# Mutating a minibinder against a Coriobacteriaceae DUF4065 protein

The target was a DUF4065 domain-containing protein from Coriobacteriaceae, possibly just one domain of it.

Target sequence: MENRDELKYSAMDIAKYAVNRQYKSNRPISNLQLQKILYFLQIVFTSKTGHLLFSDQFEAWPYGPVIRDVYVKFADCGGYPIRREFNIAIDDRTKPFLDAGIDTLAKKSPWDLVRVSHAEGSPWDTVYNLDGKHKGIIPNKLIMQCALGANVRR

Starting binder, 93 residues: DDDDDDRSVKSALAALASIVRKAIRALKDSDSEESRRRIRRLFSPEIARALNRIIRASDDAELLIRLFLAFFRFLRNGSFPPLYRFLRRLARQ

Modelled complex:
């Protein structure tokens, strides 16, 4: 942990980056969309790179995975689009992935992303349905297992 | 360099589509829900491995996100034909 394995970004950094990007493009996203965007960015980034984008853990809520601190940060918007600016620096290697990924995911229906996040055997499904732990922590171990599929599934 | 990577991605997409087509054929021959569940369990690891090869071969984040969403939809509903049609379309680009 202290031995140079620290990740560059928190989930809140990525959330602020995504909110700012979509607001500046005149396509602001809701808190629900933001949570699903974070989840799929984390999984696909980890699948591509072999390491997590952020170390914050999701919780298995009824409407899909949630980073609690990010949810609370934007809860005053309710279900409405978040119209907030932020200035988050992202390194040149990571930025193209985030830009394309955020844009792609923001175009999807929030409820479609909720349904997709409920996929059988997914990290969310394991905690919420198989373990019965509603709003339980989704361990990053499960995110890694999902992202690295071929290596961990046999 | 880039041409070799593009051929690798297209070859991996075609390989994945072939796996999904085999699963569709096996399901058409199936006569019970138990047999269909076994077929889904048999093919899911192959599909995941083939997907992972595409993810490693491509830097196209939009493609990777769309593939992963398509795979998650497949896991949720167990339906191979929509996944096959999506992959076939991508492999021919």
């Amino acid at each position: 942990m202290e031995n140079r394995d620290e990740l560059k970004y928190s989930a809140m950094d990525i959330a602020k980056y995504a909110v700012n990007r979509q607001y500046k493009s005149n396509r602001p996203i809701s808190n629900l969309q933001l949570q699903k965007i974070l989840y799929f960015l984390q999984i696909v980034f980890t699948s591509k790179t072999g390491h997590l984008l952020f170390s914050d853990q999701f919780e298995a809520w009824p409407y899909g995975p949630v980073i609690r601190d990010v949810y609370v940060k934007f809860a005053d918007c309710g279900g409405y689009p978040i119209r907030r600016e932020f200035n988050i620096a992202i390194d040149d290697r990571t930025k193209p992935f985030l830009d394309a990924g955020i844009d792609t995911l923001a175009k999807k229906s929030p409820w479609d992303l909720v349904r997709v996040s409920h996929a059988e055997g997914s990290p969310w499904d394991t905690v919420y349905n198989l373990d019965g732990k509603h709003k339980g922590i989704i361990p990053n171990k499960l995110i890694m297992q999902c992202a690295l599929g071929a290596n961990v599934r046999r | 360099d880039d041409d070799d990577d593009d051929r690798s991605v297209k070859s991996a997409l075609a390989a994945l589509a072939s796996i999904v087509r085999k699963a569709i054929r096996a399901l058409k021959d199936s006569d019970s829900e138990e047999s269909r569940r076994r077929i889904r369990r048999l093919f899911s690891p192959e599909i995941a491995r083939a997907l992972n090869r595409i993810i490693r071969a491509s830097d196209d984040a939009e493609l990777l996100i769309r593939l992963f969403l398509a795979f998650f939809r497949f896991l949720r509903n167990g339906s191979f034909p929509p996944l096959y049609r999506f992959l076939r379309r991508l492999a021919r680009q």

The site was mostly helical. It included the target's nonpolar Phe40, Ile43, Val44, Leu105 and Val116, along with its charged Lys48, Lys108, Asp112 and Arg115. The binder met it with helix 2, helix 3 and the loop between them.

Nothing here was measured: all structures were predicted, and each effect on binding was a computational judgement of the modelled interface. Every step mutated the best binder so far, called the reference, and was compared with it.

## 1. Ala57Arg, Ile65Val, Phe68Met, Phe72His

Binder Ala57 grazed target Lys48. On helix 3, Ile65 lay against target Val44, Gly101, Thr104 and Leu105; Phe68 against target Ile43, Val44 and Cys146; and Phe72 against target Phe40, Val116, Ala119, Ser122 and Cys146.

The modelled interface deteriorated. The binder adopted a different pose, with His72 against target Gln145 and Cys146. Losing two phenylalanines probably weakened the nonpolar fit.

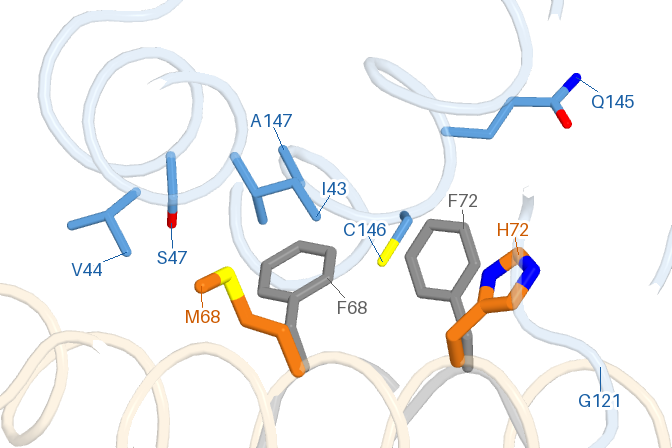
Phe72His and Phe68Met near target Ile43, Val44 and Cys146, with the old binder laid onto the new pose (old side chains gray, new ones orange, target residues blue). Only one of the repeated predictions is pictured each time, with dashes for its possible hydrogen bonds; a bond that most other predictions lack is treated as absent in the text.

## 2. Glu62Gln, Phe72His

Binder Glu62 rested on target Thr104, and Phe72 on the patch around target Phe40 and Val116.

A large deterioration of the modelled interface followed. Gln62 kept its contact, but His72 only skimmed the target and binder Leu75 left target Ala119. The smaller, more polar ring likely suited this patch poorly.

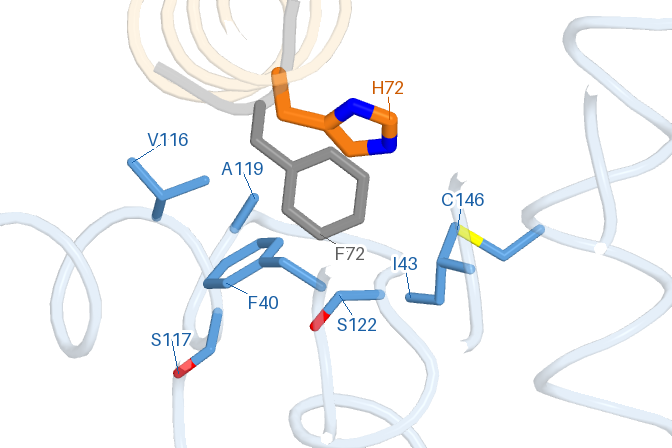
Phe72His with target Phe40, Val116, Ala119 and Cys146.

## 3. Ala57Gly, Phe68Trp, Leu69Asn, Arg73Lys

Binder Ala57 was peripheral, while Phe68 covered target Ile43 and Val44. Leu69 touched target Phe40, Leu105, Lys108 and Leu113, and Arg73 formed a salt bridge with target Asp112.

The modelled interface deteriorated sharply, and the binder could not be placed reliably. An amide among nonpolar groups at 69, or crowding at 68, may have been responsible.

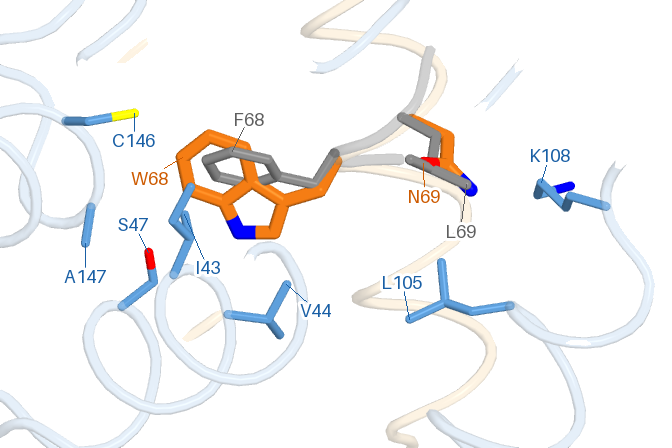
Phe68Trp and Leu69Asn with target Ile43, Val44, Leu105 and Lys108.

## 4. Pro45Asp, Asn52Tyr, Arg73Met, Arg76Gln

Binder Pro45 brushed target Arg153, and Asn52 brushed target Ser47, Ala147 and Leu148. Arg73 paired with target Asp112 but lay near target Lys108, a like charge. Arg76 hydrogen-bonded to the backbone of target Arg115.

The modelled interface held about level, and the mutations were not kept. Tyr52 reached target Gly149, Met73 lay on target Arg115 and Val116, and Gln76 met target Ala119. The arginines' polar bonds seemed dispensable, perhaps offset by new packing and less repulsion.

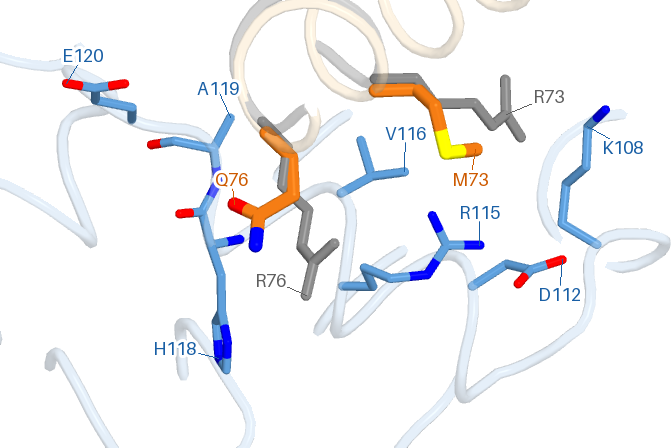
Arg76Gln and Arg73Met with target Asp112, Arg115, Val116 and Ala119.

## 5. Arg56Ala, Ile65Val

Binder Arg56 made a backbone hydrogen bond to target Lys48, and Ile65 sat between target Val44 and Leu105.

There was little change in the modelled interface, so the reference stayed. Ala56 lost the bond. Val65 gave up target Gly101 but retained Val44, Thr104 and Leu105, suggesting that a smaller branched side chain sufficed.

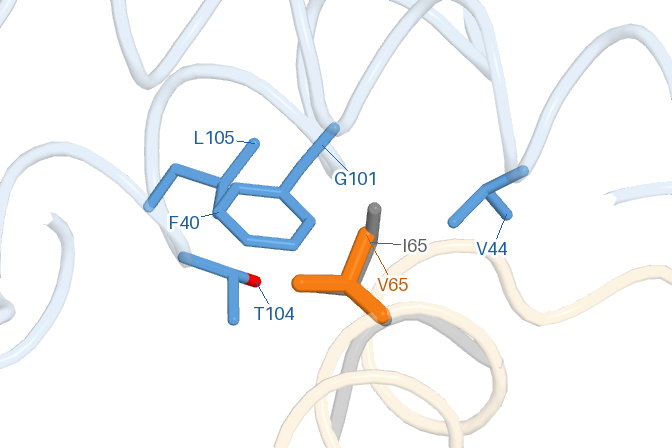
Ile65Val with target Val44, Gly101, Thr104 and Leu105.

## 6. Glu62Gln, Leu69Asp, Phe72Ile, Arg76Glu

Binder Glu62 touched target Thr104, Leu69 and Phe72 shared target Phe40, and Arg76 lay on target Arg115.

This set made the modelled interface deteriorate severely, leaving no dependable pose. Burying a carboxylate at 69 is usually costly, and removing the ring at 72 may have compounded it.

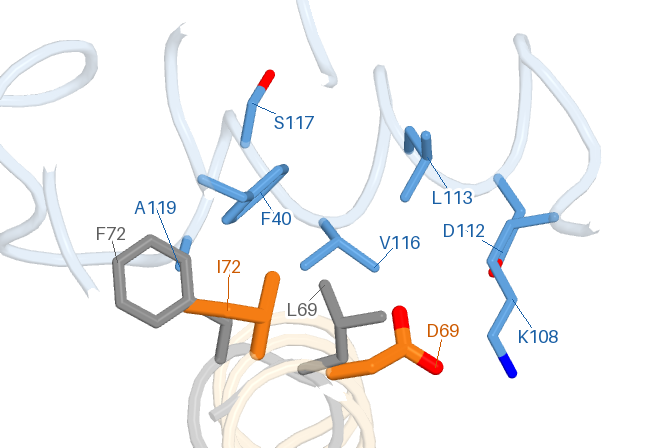
Phe72Ile and Leu69Asp near target Phe40, Leu113 and Val116, with the variant laid onto the earlier design's pose.

## 7. Asn52His, Ile55Val

On helix 2, binder Asn52 made only glancing contact with target Ser47, Ala147 and Leu148. Ile55 rested on target Ser47 and Lys48, with a backbone hydrogen bond to the lysine.

The modelled interface improved, and this variant became the reference. His52 hydrogen-bonded to the backbone of target Ala147 and Gly149 and packed against Leu148 and Gly149. Val55 kept the old contacts, and binder Phe72 gained target Ile43. A ring able to both pack and hydrogen-bond plausibly suited this exposed backbone, though the two mutations were not separated.

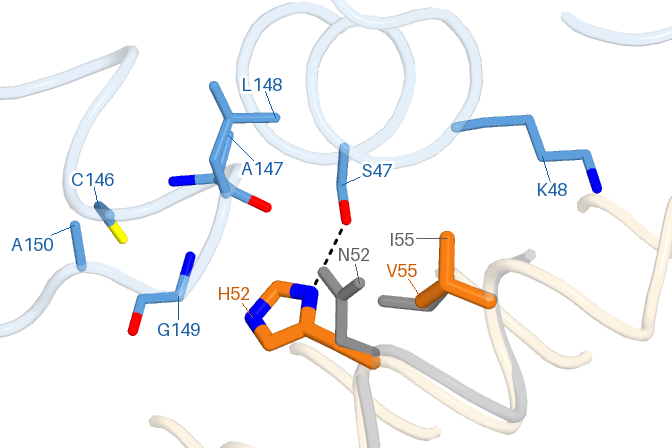
Asn52His and Ile55Val with target Ser47, Lys48, Ala147, Leu148 and Gly149.

## 8. Glu62Gln, Leu64Phe, Ile65Leu, Arg66Lys

Binder Glu62 and Ile65 both lay on target Thr104, which Arg66 just reached. Leu64 grazed target Val44 and Lys48.

The result was a steep deterioration of the modelled interface. Phe64 packed on target Val44 and Lys48, Leu65 kept the isoleucine's partners, and Gln62 and Lys66 drew away from target Thr104. These modest changes did not explain so large a loss.

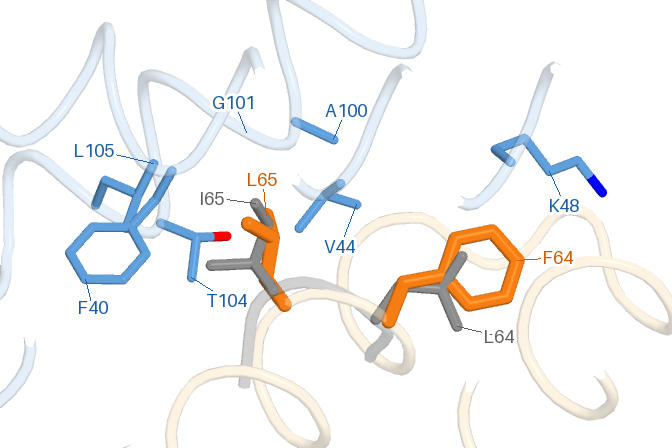
Ile65Leu and Leu64Phe with target Val44, Lys48, Thr104 and Leu105.

## 9. Ala61Phe, Phe72Ile

Binder Ala61 touched target Phe97, while Phe72 spanned the patch from target Phe40 to Cys146.

The modelled interface deteriorated greatly, and the pose shifted. Phe61 spread across target Val44, Phe97, Leu105 and their neighbours, but Ile72 reached only target Gly121. Added bulk at one end of helix 3 apparently could not replace the ring at the other, and may itself have displaced the helix.

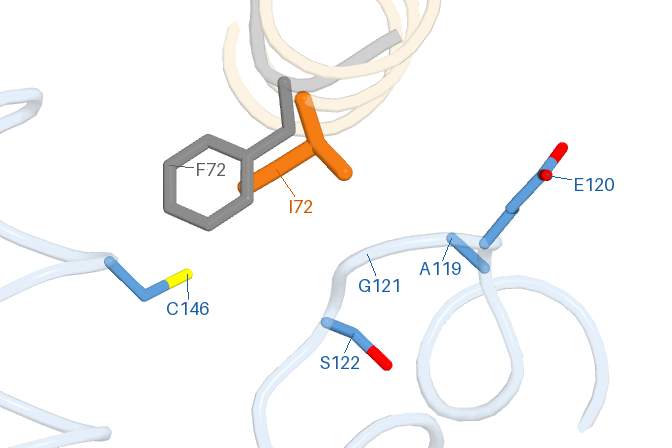
Phe72Ile near target Ala119, Gly121 and Ser122, with the old binder laid onto the new pose.

## 10. Pro45Lys, Leu64Asn, Ile65Val, Leu69Asn

Binder Pro45 had no lasting target contact and Leu64 very little. Ile65 and Leu69 both leaned on target Leu105.

No trustworthy pose emerged, and the modelled interface deteriorated heavily. Since Val65 had been tolerated in step 5, a polar residue at 69 was again the leading suspect.

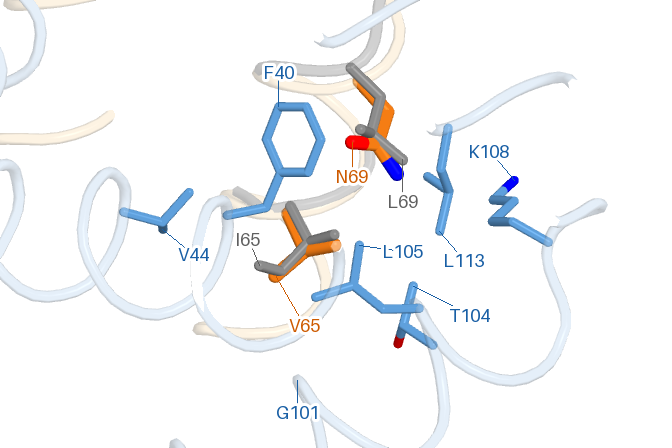
Ile65Val and Leu69Asn near target Phe40, Leu105 and Leu113, with the variant laid onto the earlier design's pose.

## 11. Ser58Trp, Leu75Arg

In the binder's loop, Ser58 made a backbone hydrogen bond to target Lys48. Leu75 rested on target Ala119.

Here the modelled interface deteriorated. Trp58 lost the bond, and binder Phe72 lost target Ser122. Arg75 hydrogen-bonded to the backbone of target Glu120, which seemingly did not make up for the lost contacts.

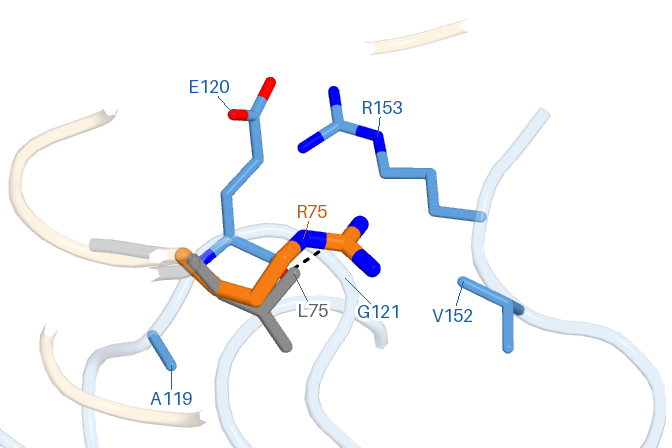
Leu75Arg with target Ala119, Glu120 and Gly121.

## 12. Ala61Glu, Phe72Gln

Binder Ala61 faced target Phe97, and Phe72 covered target Phe40, Ile43 and Val116.

The deterioration in the modelled interface was large, with no reliable placement of the binder. Both mutations introduced polar groups where the partners had been mainly nonpolar, so either could have been the cause.

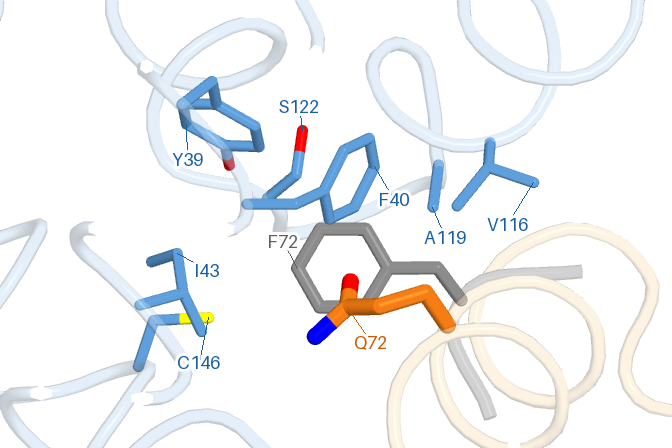
Phe72Gln with target Phe40, Ile43, Val116 and Cys146.

## 13. Val55Ser, Asp59Ser, Phe72Tyr, Leu75Met

Binder Val55 lay on target Ser47 and Lys48, and Asp59 formed a salt bridge with that lysine. Phe72 and Leu75 shared target Ala119.

The modelled interface deteriorated badly. The pose moved, and none of the new residues held a lasting contact. The tyrosine hydroxyl may have fitted poorly, but the loss of two contacts with target Lys48 could also have mattered.

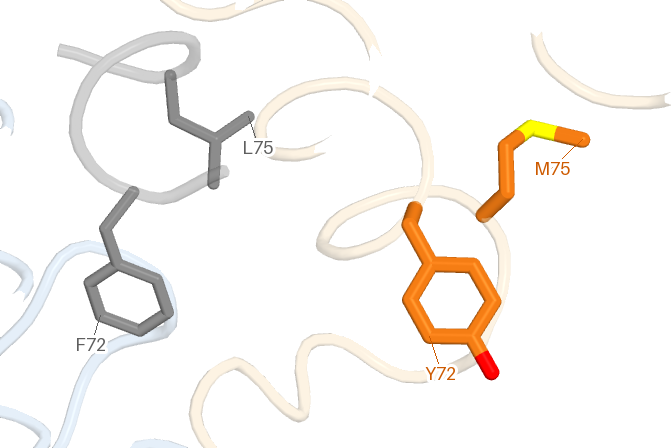
Phe72Tyr and Leu75Met, with the old binder laid onto the new pose and no target residue close enough to draw.

## 14. Ser44Ala, Leu51Ile, Leu64Ser, Ile65Val

Binder Ser44 and Leu51, on helix 2, had no persistent target contact. Leu64 skimmed target Val44 and Lys48, and Ile65 packed between target Val44 and Leu105.

Together these improved the modelled interface and were carried forward as the reference. Ala44 and Ile51 stayed clear of the target, Ser64 grazed target Val44, and Val65 packed as in step 5. Binder His52 gained backbone partners at target Ser47 and Leu148 while losing Ala147. The benefit may have been indirect, through a reseating of helix 2, and no single mutation could be credited.

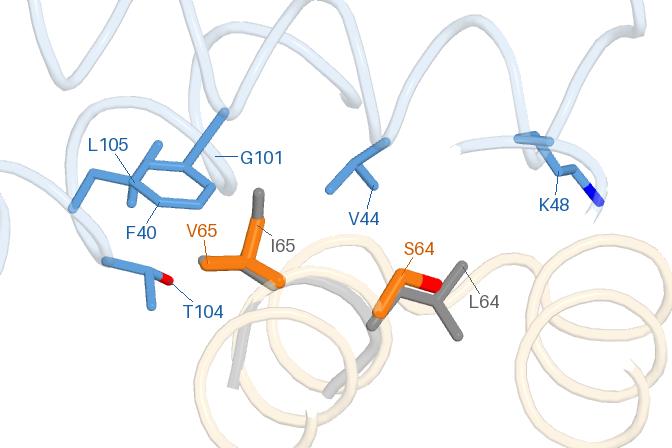
Ile65Val and Leu64Ser with target Val44, Lys48, Thr104 and Leu105.

## 15. Arg49Leu, Arg56Pro, Phe71Ala, Phe72Leu

Binder Arg49 touched target Gly149, and Arg56 made a backbone hydrogen bond to target Lys48. Phe71 had no regular target partner, whereas Phe72 covered its broad patch.

The modelled interface suffered a major deterioration. Leu72 retained target Phe40, Val116 and Ala119 but lost Ile43, Ser122 and Cys146. Leu49 lost contact, and binder Asp59 lost its salt bridge. Leucine probably covered too little surface, and proline may have distorted the end of helix 2.

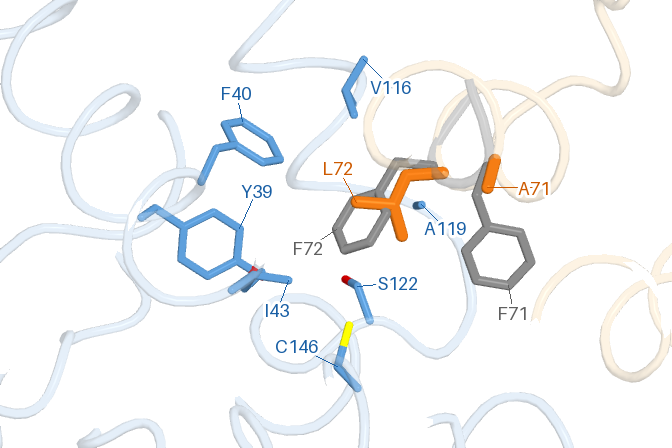
Phe72Leu and Phe71Ala with target Phe40, Ile43, Val116 and Cys146.

## 16. Ala57Leu, Glu62Ala

Binder Ala57 brushed target Lys48, and Glu62 rested on target Thr104.

The modelled interface was essentially unchanged, and the reference was retained. Leu57 remained marginal and Ala62 only grazed target Ala100 and Thr104, suggesting that neither original side chain contributed much.

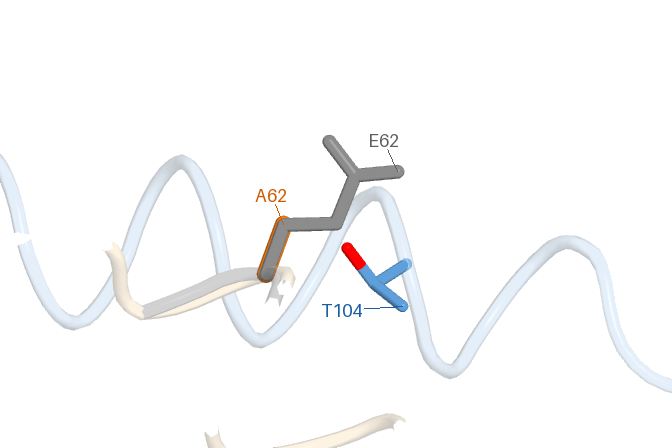
Glu62Ala with target Thr104.

## The final design

The best design came from step 14 and carried Ser44Ala, Leu51Ile, Asn52His, Ile55Val, Leu64Ser and Ile65Val. Its interface was predicted with confidence and was greatly improved over the starting model.

Final binder: DDDDDDRSVKSALAALASIVRKAIRALKDSDSEESRRRIRRLFAPEIARAIHRIVRASDDAELSVRLFLAFFRFLRNGSFPPLYRFLRRLARQ

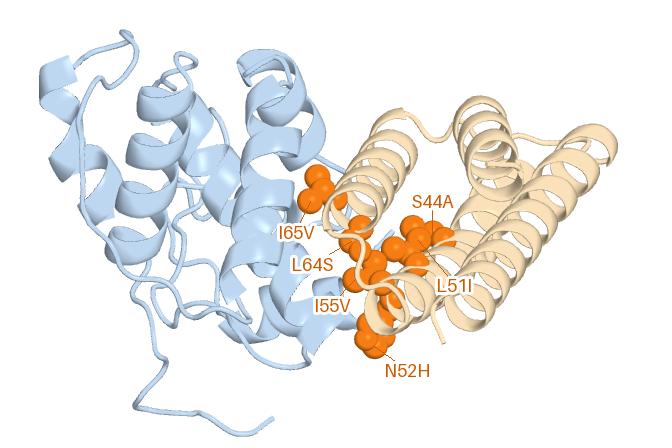
The final complex, with the target pale blue, the binder pale orange and side chains that differ from the start as orange spheres.

## What this target wants from a binder

The predictions favored a nonpolar face on binder helix 3: valine or isoleucine at 65, phenylalanine at 68, leucine at 69 and phenylalanine at 72, covering target Phe40, Ile43, Val44, Leu105 and Val116. Every variant that replaced Phe72 deteriorated, and every one with a polar residue at 69 lacked a reliable pose, although other mutations always came with them.

On helix 2, the models favored His52 against the target backbone around Ser47 and Leu148, accompanied by Val55. The best design also kept binder Ser58 and Asp59 bonded to target Lys48, a small Ala61 beside target Phe97, and Leu75 on target Ala119. Binder positions 57, 62, 73 and 76 tolerated some substitutions, though Gln62 appeared only in variants that fared much worse.

Above all, the predictions argued against putting polar or charged groups into the nonpolar face, or giving up Phe72 for extra contacts elsewhere.